# A minibinder for general stress protein CsbD

The target was general stress protein CsbD from Chitinophaga.

Target sequence: MKIQLHNWWELKKRLQKRYSHLSEEDLTYEYGKEQELIVRLQKKTGTSHDDMVRIIKSFQVAYLQHELL

Starting minibinder: SNLSSDQLSILTYVTKKNQPRIKRMYAAIDDERIFRRELSKLARIARRDIEELAREHGVDLSEDDVSEVVRAFRALVFSVFLIKLARRRAAAAQ

Predicted starting complex, target first:
Amino acid sequence: MKIQLHNWWELKKRLQKRYSHLSEEDLTYEYGKEQELIVRLQKKTGTSHDDMVRIIKSFQVAYLQHELL
Amino acid sequence: SNLSSDQLSILTYVTKKNQPRIKRMYAAIDDERIFRRELSKLARIARRDIEELAREHGVDLSEDDVSEVVRAFRALVFSVFLIKLARRRAAAAQ
């Protein structure tokens, strides 16, 4: 099972807040192309693969908290 | 959290599946002890949901892996309860 990006709009907003230099094109995402997005974000942010995966996972947990609040 | 990607996806699905009941518990309960008791009941349901979702998606989770997702589910739901409880008590003090 790959990482599934739930609520892409909210994830994109959180990424833009943390990495203000990311453009809308940088944040282009298609279902099933999650790995391509991760690689592109690594290049644009200078973050390791493991760190980027951890950041995205943390945003997914924050999304769940927000949905429950 | 140290959840794998598969565990996190399952946590997401099970949280969303149980969201209506979770929100009813937030609205109905303002006692931590009572909430913990009701959360334990919900966690048993969530454990069954986690096992079913793993099976449906061909994800091989050990018993320990399932327990880890259940613990994460409990921690998530309870942490939000404490935030909501603190907010209610602050509002009542005004």

All structures and outcomes here are computed predictions, and none has been checked by experiment.

## The two ends of the interface

Step 1 applied L3E+D6Q+L76M to the starting binder, the initial working design. L3 had made a backbone hydrogen bond to target K57, D6 had rested on target M1, and L76 on target L64, Q65 and L68. With these mutations, the binder ended up binding about as well as before in the model, and they were not kept. E3 had no stable partner, Q6 only grazed the target, and M76 retained target L64 and Q65. New contacts elsewhere, including binder I10 and L53 against target M1, may have offset the losses.

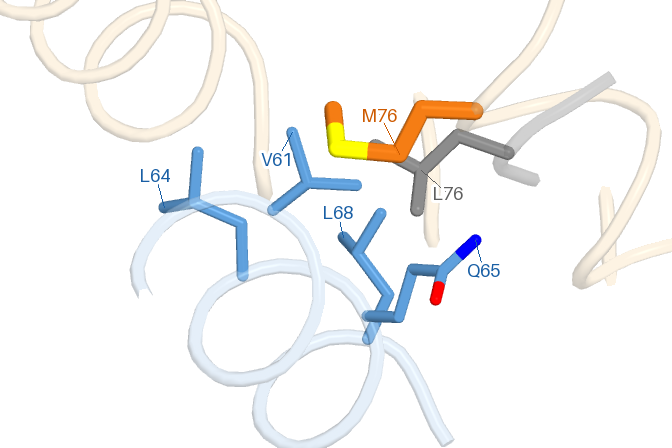
L76M near target L64, Q65 and L68, with the old side chain gray, the new one orange and target residues blue. In every panel, a dashed line is a polar contact in that particular model; the text goes by what most predictions agree on, which may be fewer bonds.

Step 2 tried S9V+K23R+V80Y. S9 had brushed target I3 and Q4, K23 had touched target L68 and hydrogen-bonded to the E67 backbone, and V80 had sat against target Q65, L68 and L69. Compared with the working design, the trio was predicted to reduce affinity and was dropped. No reliable pose emerged. Tyrosine may have been too bulky for the valine's place, though no mutation was tested alone.

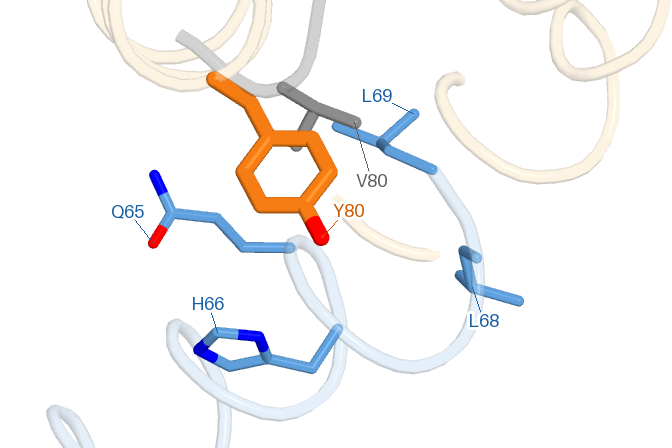
V80Y beside target Q65, H66, L68 and L69.

Step 3 introduced S4G+I22A+S79I. I22 had leaned on target L68, while S4 and S79 had only skimmed target K57 and Q65, respectively. This binder was expected to stick far worse than the working design and was set aside. Its placement was uncertain, but alanine would plausibly leave target L68 less covered.

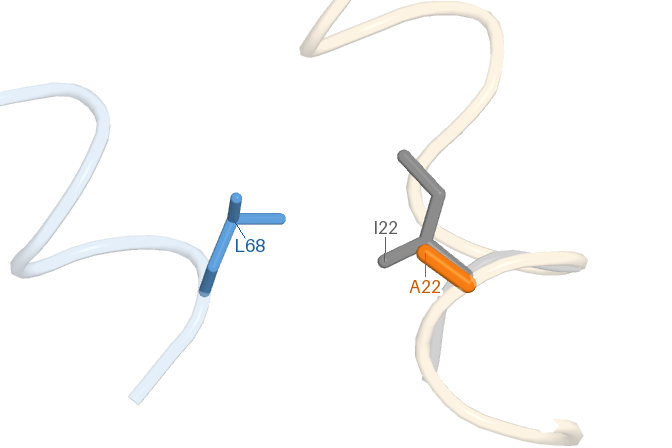
I22A near target L68, with the variant overlaid on the earlier pose.

## Binder helix 1 and the surface around target L64

Step 4 combined D6I+L11H+Y13L. D6 had touched target M1, L11 had met target L64, and Y13 had lain against target H6 while hydrogen-bonding to Q4. As far as predicted binding went, the set was neutral, so the working design stayed. I6 held no lasting contact, and H11 and L13 only grazed target L64 and Q4. The original contacts apparently contributed little in this pose.

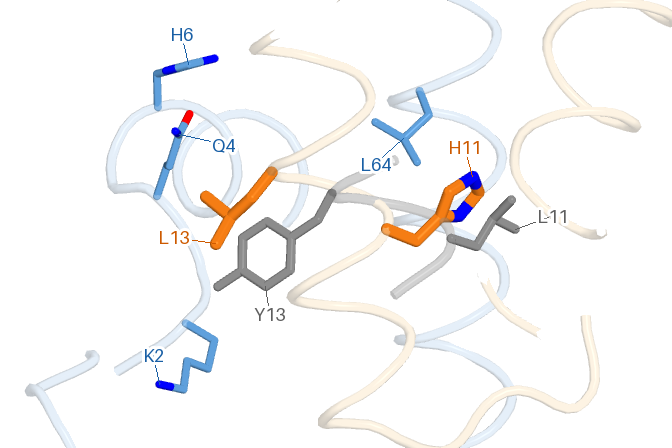
Y13L and L11H with target K2, Q4, H6 and L64.

Step 5 made L11E+K23G+K84G. L11 had contacted target L64, while K23 and K84 had lain along target L68 and L69 and hydrogen-bonded to the nearby backbone. The binder ended up binding far worse in the prediction and was discarded. It had no dependable pose. Possible causes included a charge beside a target leucine, the loss of both lysine side chains, and glycine's tendency to loosen helices.

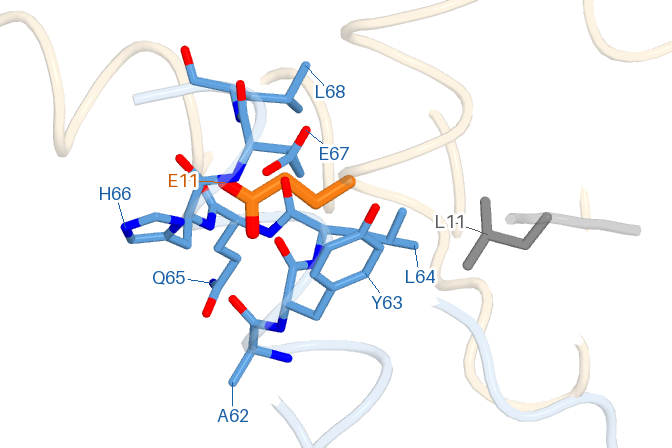
L11E near target residues A62 to L68, with the variant placed on the earlier pose.

Step 6 tested L8A+T15L+K84M. L8 had pressed against target K57 and Q60, T15 against target L64 and L68, and K84 had touched target L69 and hydrogen-bonded to its backbone. The combination was predicted to reduce affinity sharply and was not kept. The model could not place it with confidence. Alanine probably could not reach the hydrocarbon stem of target K57, and methionine could not replace the lysine's hydrogen bond.

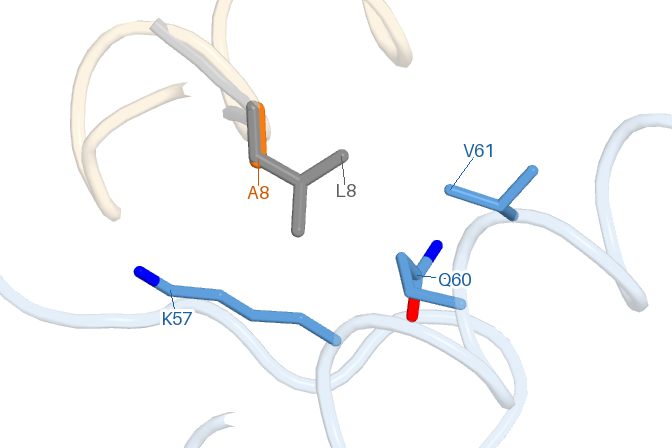
L8A with target K57, Q60 and V61, the variant superposed on the earlier pose.

Step 7 brought in T12Y+N18L+Y26L. T12 had touched target H6 and L64, N18 had lacked a regular partner, and Y26 had rested on target L68. The binder bearing these mutations was predicted to stick far better and became the working design. In a shifted pose, Y12 spread across target H6, Q60, V61 and L64 and hydrogen-bonded to N7. L18 still had no stable contact, and L26 only brushed target L68. Binder S5 took over from L3 in making a backbone hydrogen bond to target K57, and binder L8 traded target Q60 for R54. The tyrosine ring, bridging the target's N-terminal loop and C-terminal helix, was the likeliest source of the gain, although it was not tested alone.

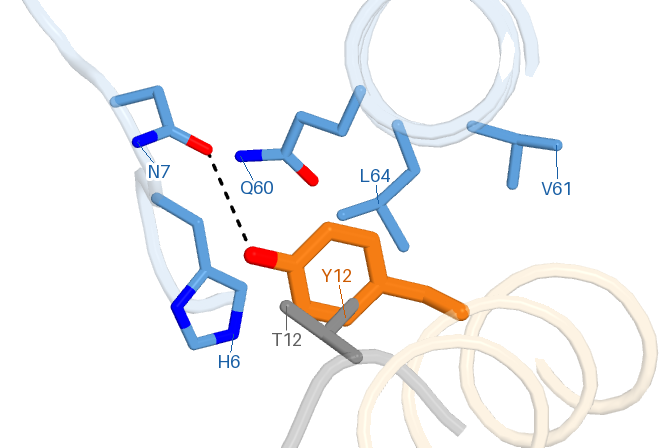
T12Y among target H6, N7, Q60, V61 and L64.

## Contacts along the target's C-terminal helix and at M1

Step 8 added L8E+V80Y+R87M to this working design. L8 had lain against target R54 and K57, V80 against target Q65, L68 and L69, and R87 had skimmed target L69. For predicted binding, the set was strongly detrimental and was rejected. No trustworthy pose was found, even though glutamate might have paired with the two basic target residues. Their nonpolar stems may have suited leucine better, but V80Y, shared with step 2, was also a suspect.

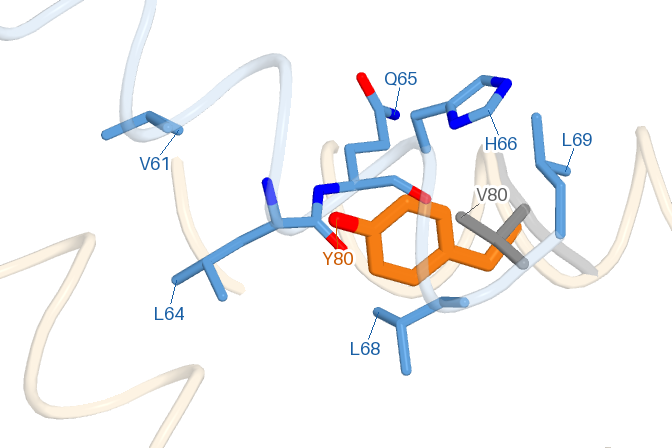
V80Y near target Q65, L68 and L69, with the variant overlaid on the earlier pose.

Step 9 tried D6G+H57V+L76D. D6 had hydrogen-bonded to the backbone of target M1, and binder H57 had touched that same residue. L76 had rested on target Q65 and made a backbone hydrogen bond to it. The modelled binder ended up binding far worse, with no reliable pose, and was dropped. Methionine had been tolerated at position 76, so a short, charged aspartate may have removed useful nonpolar surface.

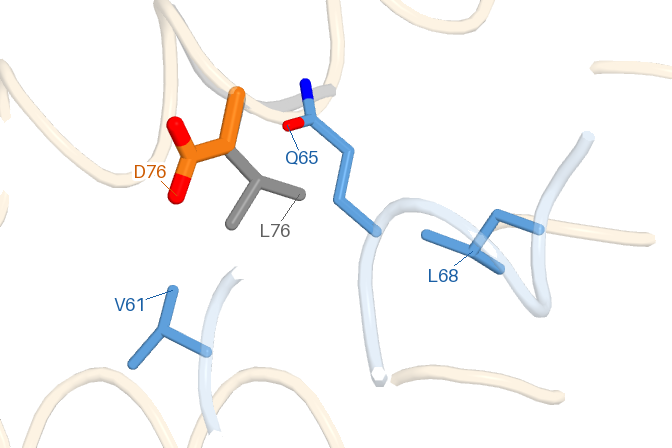
L76D with target V61, Q65 and L68, the variant placed on the earlier pose.

Step 10 introduced L8A+Y12H+I22V. L8 had met target R54 and K57, Y12 had spanned the surface from target H6 to L64, and I22 had touched target L68. Relative to the working design, these mutations were predicted to reduce affinity greatly and were not retained. The pose was uncertain. All three side chains became smaller, probably thinning the packing along helix 1.

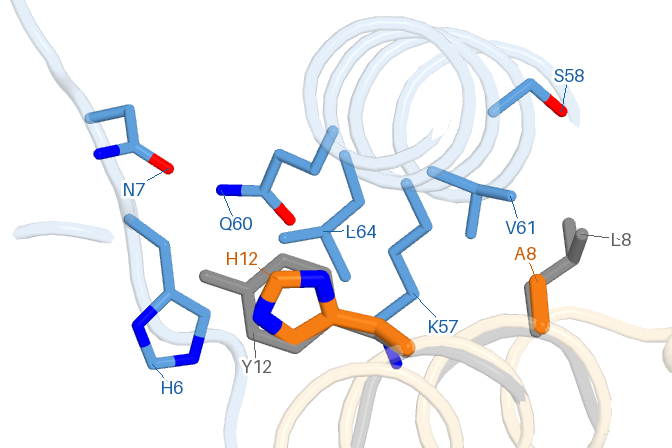
Y12H and L8A near target H6, K57, Q60, V61 and L64, with the variant superposed on the earlier pose.

Step 11 made Q19M+H57N+I83V. Q19 had only grazed target L64, E67 and L68, while H57 had touched target M1 and I83 target L69. This binder was expected to stick better than the working design and replaced it. M19 settled against target L64 and L68, and N57 and V83 kept their predecessors' partners. Binder L26 now met target L68, and binder K84 hydrogen-bonded to that residue's backbone. A flexible, nonpolar methionine between two leucines plausibly helped, though the credit could not be divided among the mutations.

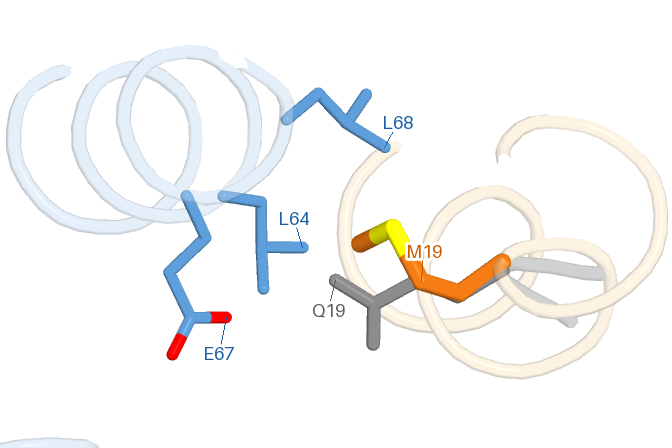
Q19M beside target L64, E67 and L68.

Step 12 tested S9E+S79I+V80S. S9 had touched target M1 and hydrogen-bonded to K57, S79 had hydrogen-bonded to target Q65, and V80 had contacted target Q65, L68 and L69. In terms of computed binding, the set was strongly detrimental and was discarded. E9 formed a salt bridge with target K57 and a hydrogen bond to H6, but binder S5 lost its hydrogen bonds to K57. I79 only skimmed target Q65, and S80 kept just L68. These losses seemingly outweighed the new charge pair.

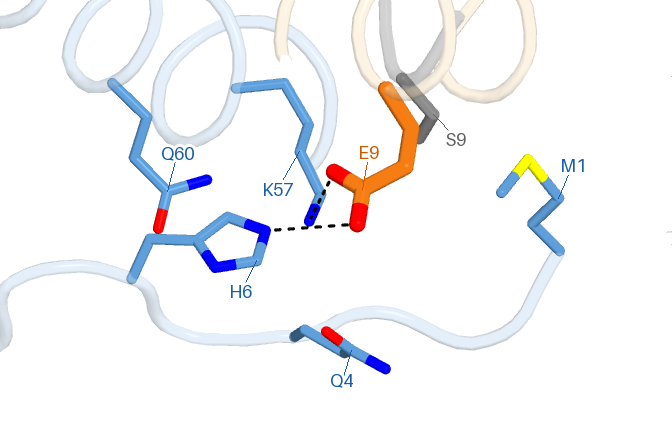
S9E with target M1, Q4, H6, K57 and Q60.

Step 13 combined D6G+L11D+V80Q. D6 had hydrogen-bonded to the target M1 backbone, L11 had rested on target V61, and V80 on target Q65, L68 and L69. The binder ended up with far worse predicted binding and was set aside. No convincing pose appeared. As in step 5, an acid at position 11 may have sat poorly against nonpolar target surface, and glutamine may likewise have been too polar at position 80.

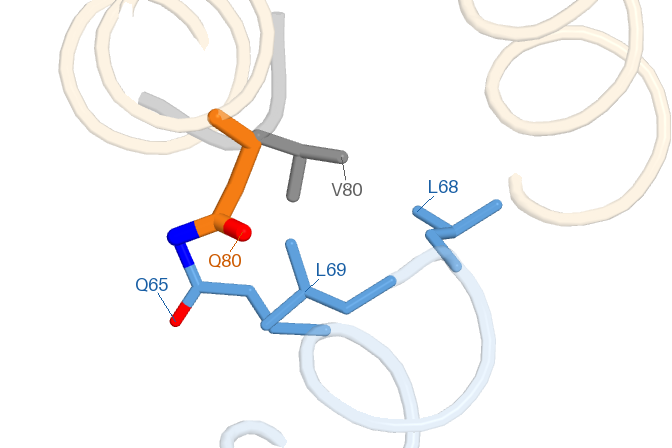
V80Q near target Q65, L68 and L69, with the variant overlaid on the earlier pose.

## Binder position 12, between target H6 and L64

Step 14 applied Y12Q+L26Q+N57K. Y12 had covered target H6, Q60, V61 and L64, L26 had touched target L68, and N57 target M1. The trio was predicted to reduce affinity steeply and was not kept. The pose shifted, with Q12 retaining only target H6 and L64, Q26 grazing L68, and binder K57 finding no stable partner. A new salt bridge from binder K16 to target E67 apparently could not make up for the lost packing.

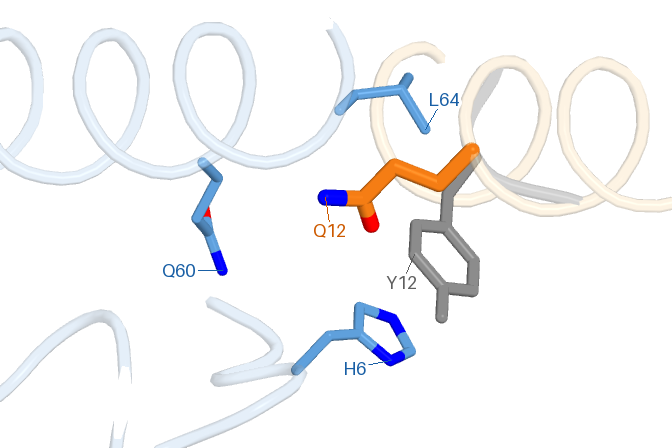
Y12Q with target H6, Q60 and L64, the previous binder placed on the new pose.

Step 15 tried Y12A+S67Q+A75R. Y12 had bridged the target's loop and helix, whereas binder S67 and A75 had made no lasting contact. This variant was predicted to stick far worse than the working design and was dropped. A12 only brushed target V61 and L64, and binder S5 lost its hydrogen bonds to target K57. Because Q67 and R75 also lacked stable contacts, the result pointed most directly to the missing ring.

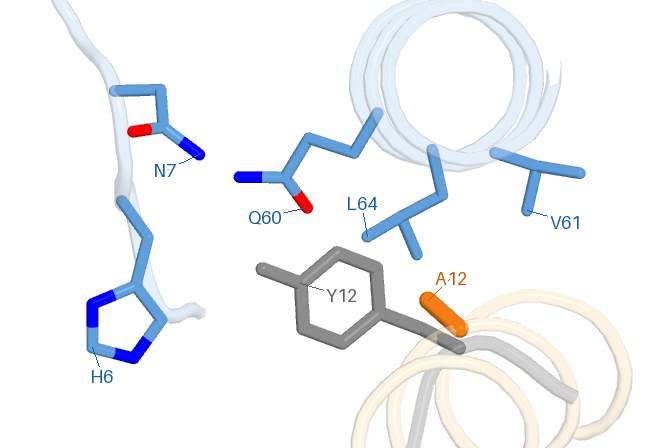
Y12A among target H6, N7, Q60, V61 and L64.

Step 16 introduced Y12S+Y13L+M19K. Y12 had reached from target H6 to L64, Y13 had touched target M1 and H6 and hydrogen-bonded to the latter, and M19 had lain on target L64 and L68. For modelled binding, the set was strongly detrimental and was rejected. In a shifted pose, S12 kept only target L64 and L13 had no stable contact. K19 gained a salt bridge to target E67 but gave up L64. Lost aromatic and nonpolar packing again seemed to outweigh a charge pair.

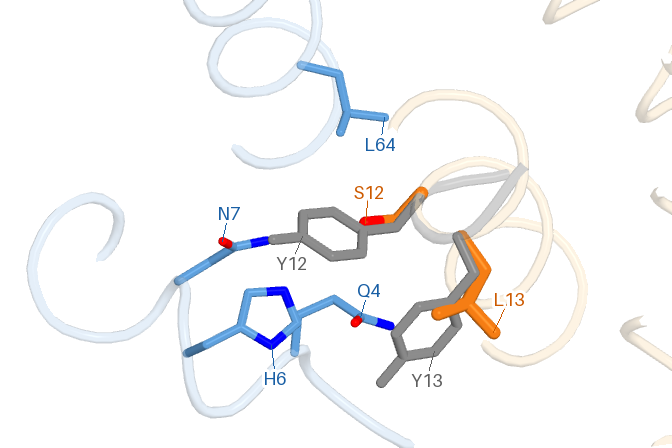
Y12S and Y13L near target Q4, H6, N7 and L64, with the previous binder placed on the new pose.

## The whole interface

The best design came from step 11 and carried T12Y+N18L+Q19M+Y26L+H57N+I83V. It had a confidently modelled interface and was predicted to bind far better than the starting binder.

Final sequence: SNLSSDQLSILYYVTKKLMPRIKRMLAAIDDERIFRRELSKLARIARRDIEELARENGVDLSEDDVSEVVRAFRALVFSVFLVKLARRRAAAAQ

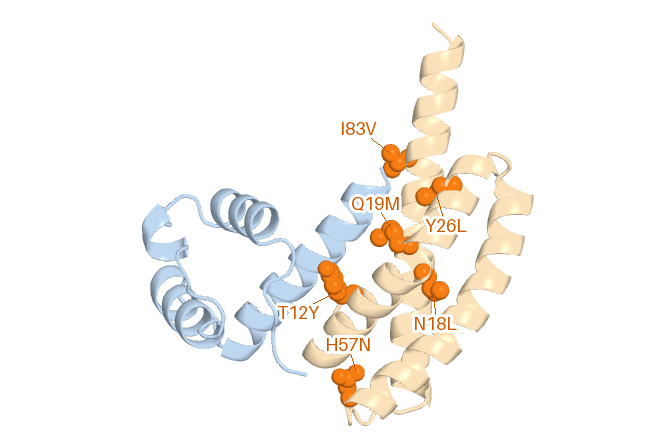
The final complex, with the target pale blue, the binder pale orange and side chains that differ from the start as orange spheres.

Since mutations always came in groups, the preferences at single positions remain inferences. Above all, the predictions favored tyrosine at binder position 12, covering target H6, Q60, V61 and L64. They also favored nonpolar side chains along the target's C-terminal helix and tail: binder L8 on the stems of R54 and K57, M19 on L64 and L68, I22 on L68, L76 on Q65, and a compact V80 among Q65, L68 and L69. Around this core, binder S5 and S9 hydrogen-bonded to target K57, S79 to Q65, and K84 to the L68 backbone.

The predictions disfavored sets that shrank positions 8, 12 or 22, put acids at 8, 11 or 76, made position 80 bulky or polar, or introduced glycine at contact sites. In the model, this target favored broad, close packing, even over designs that gained a salt bridge.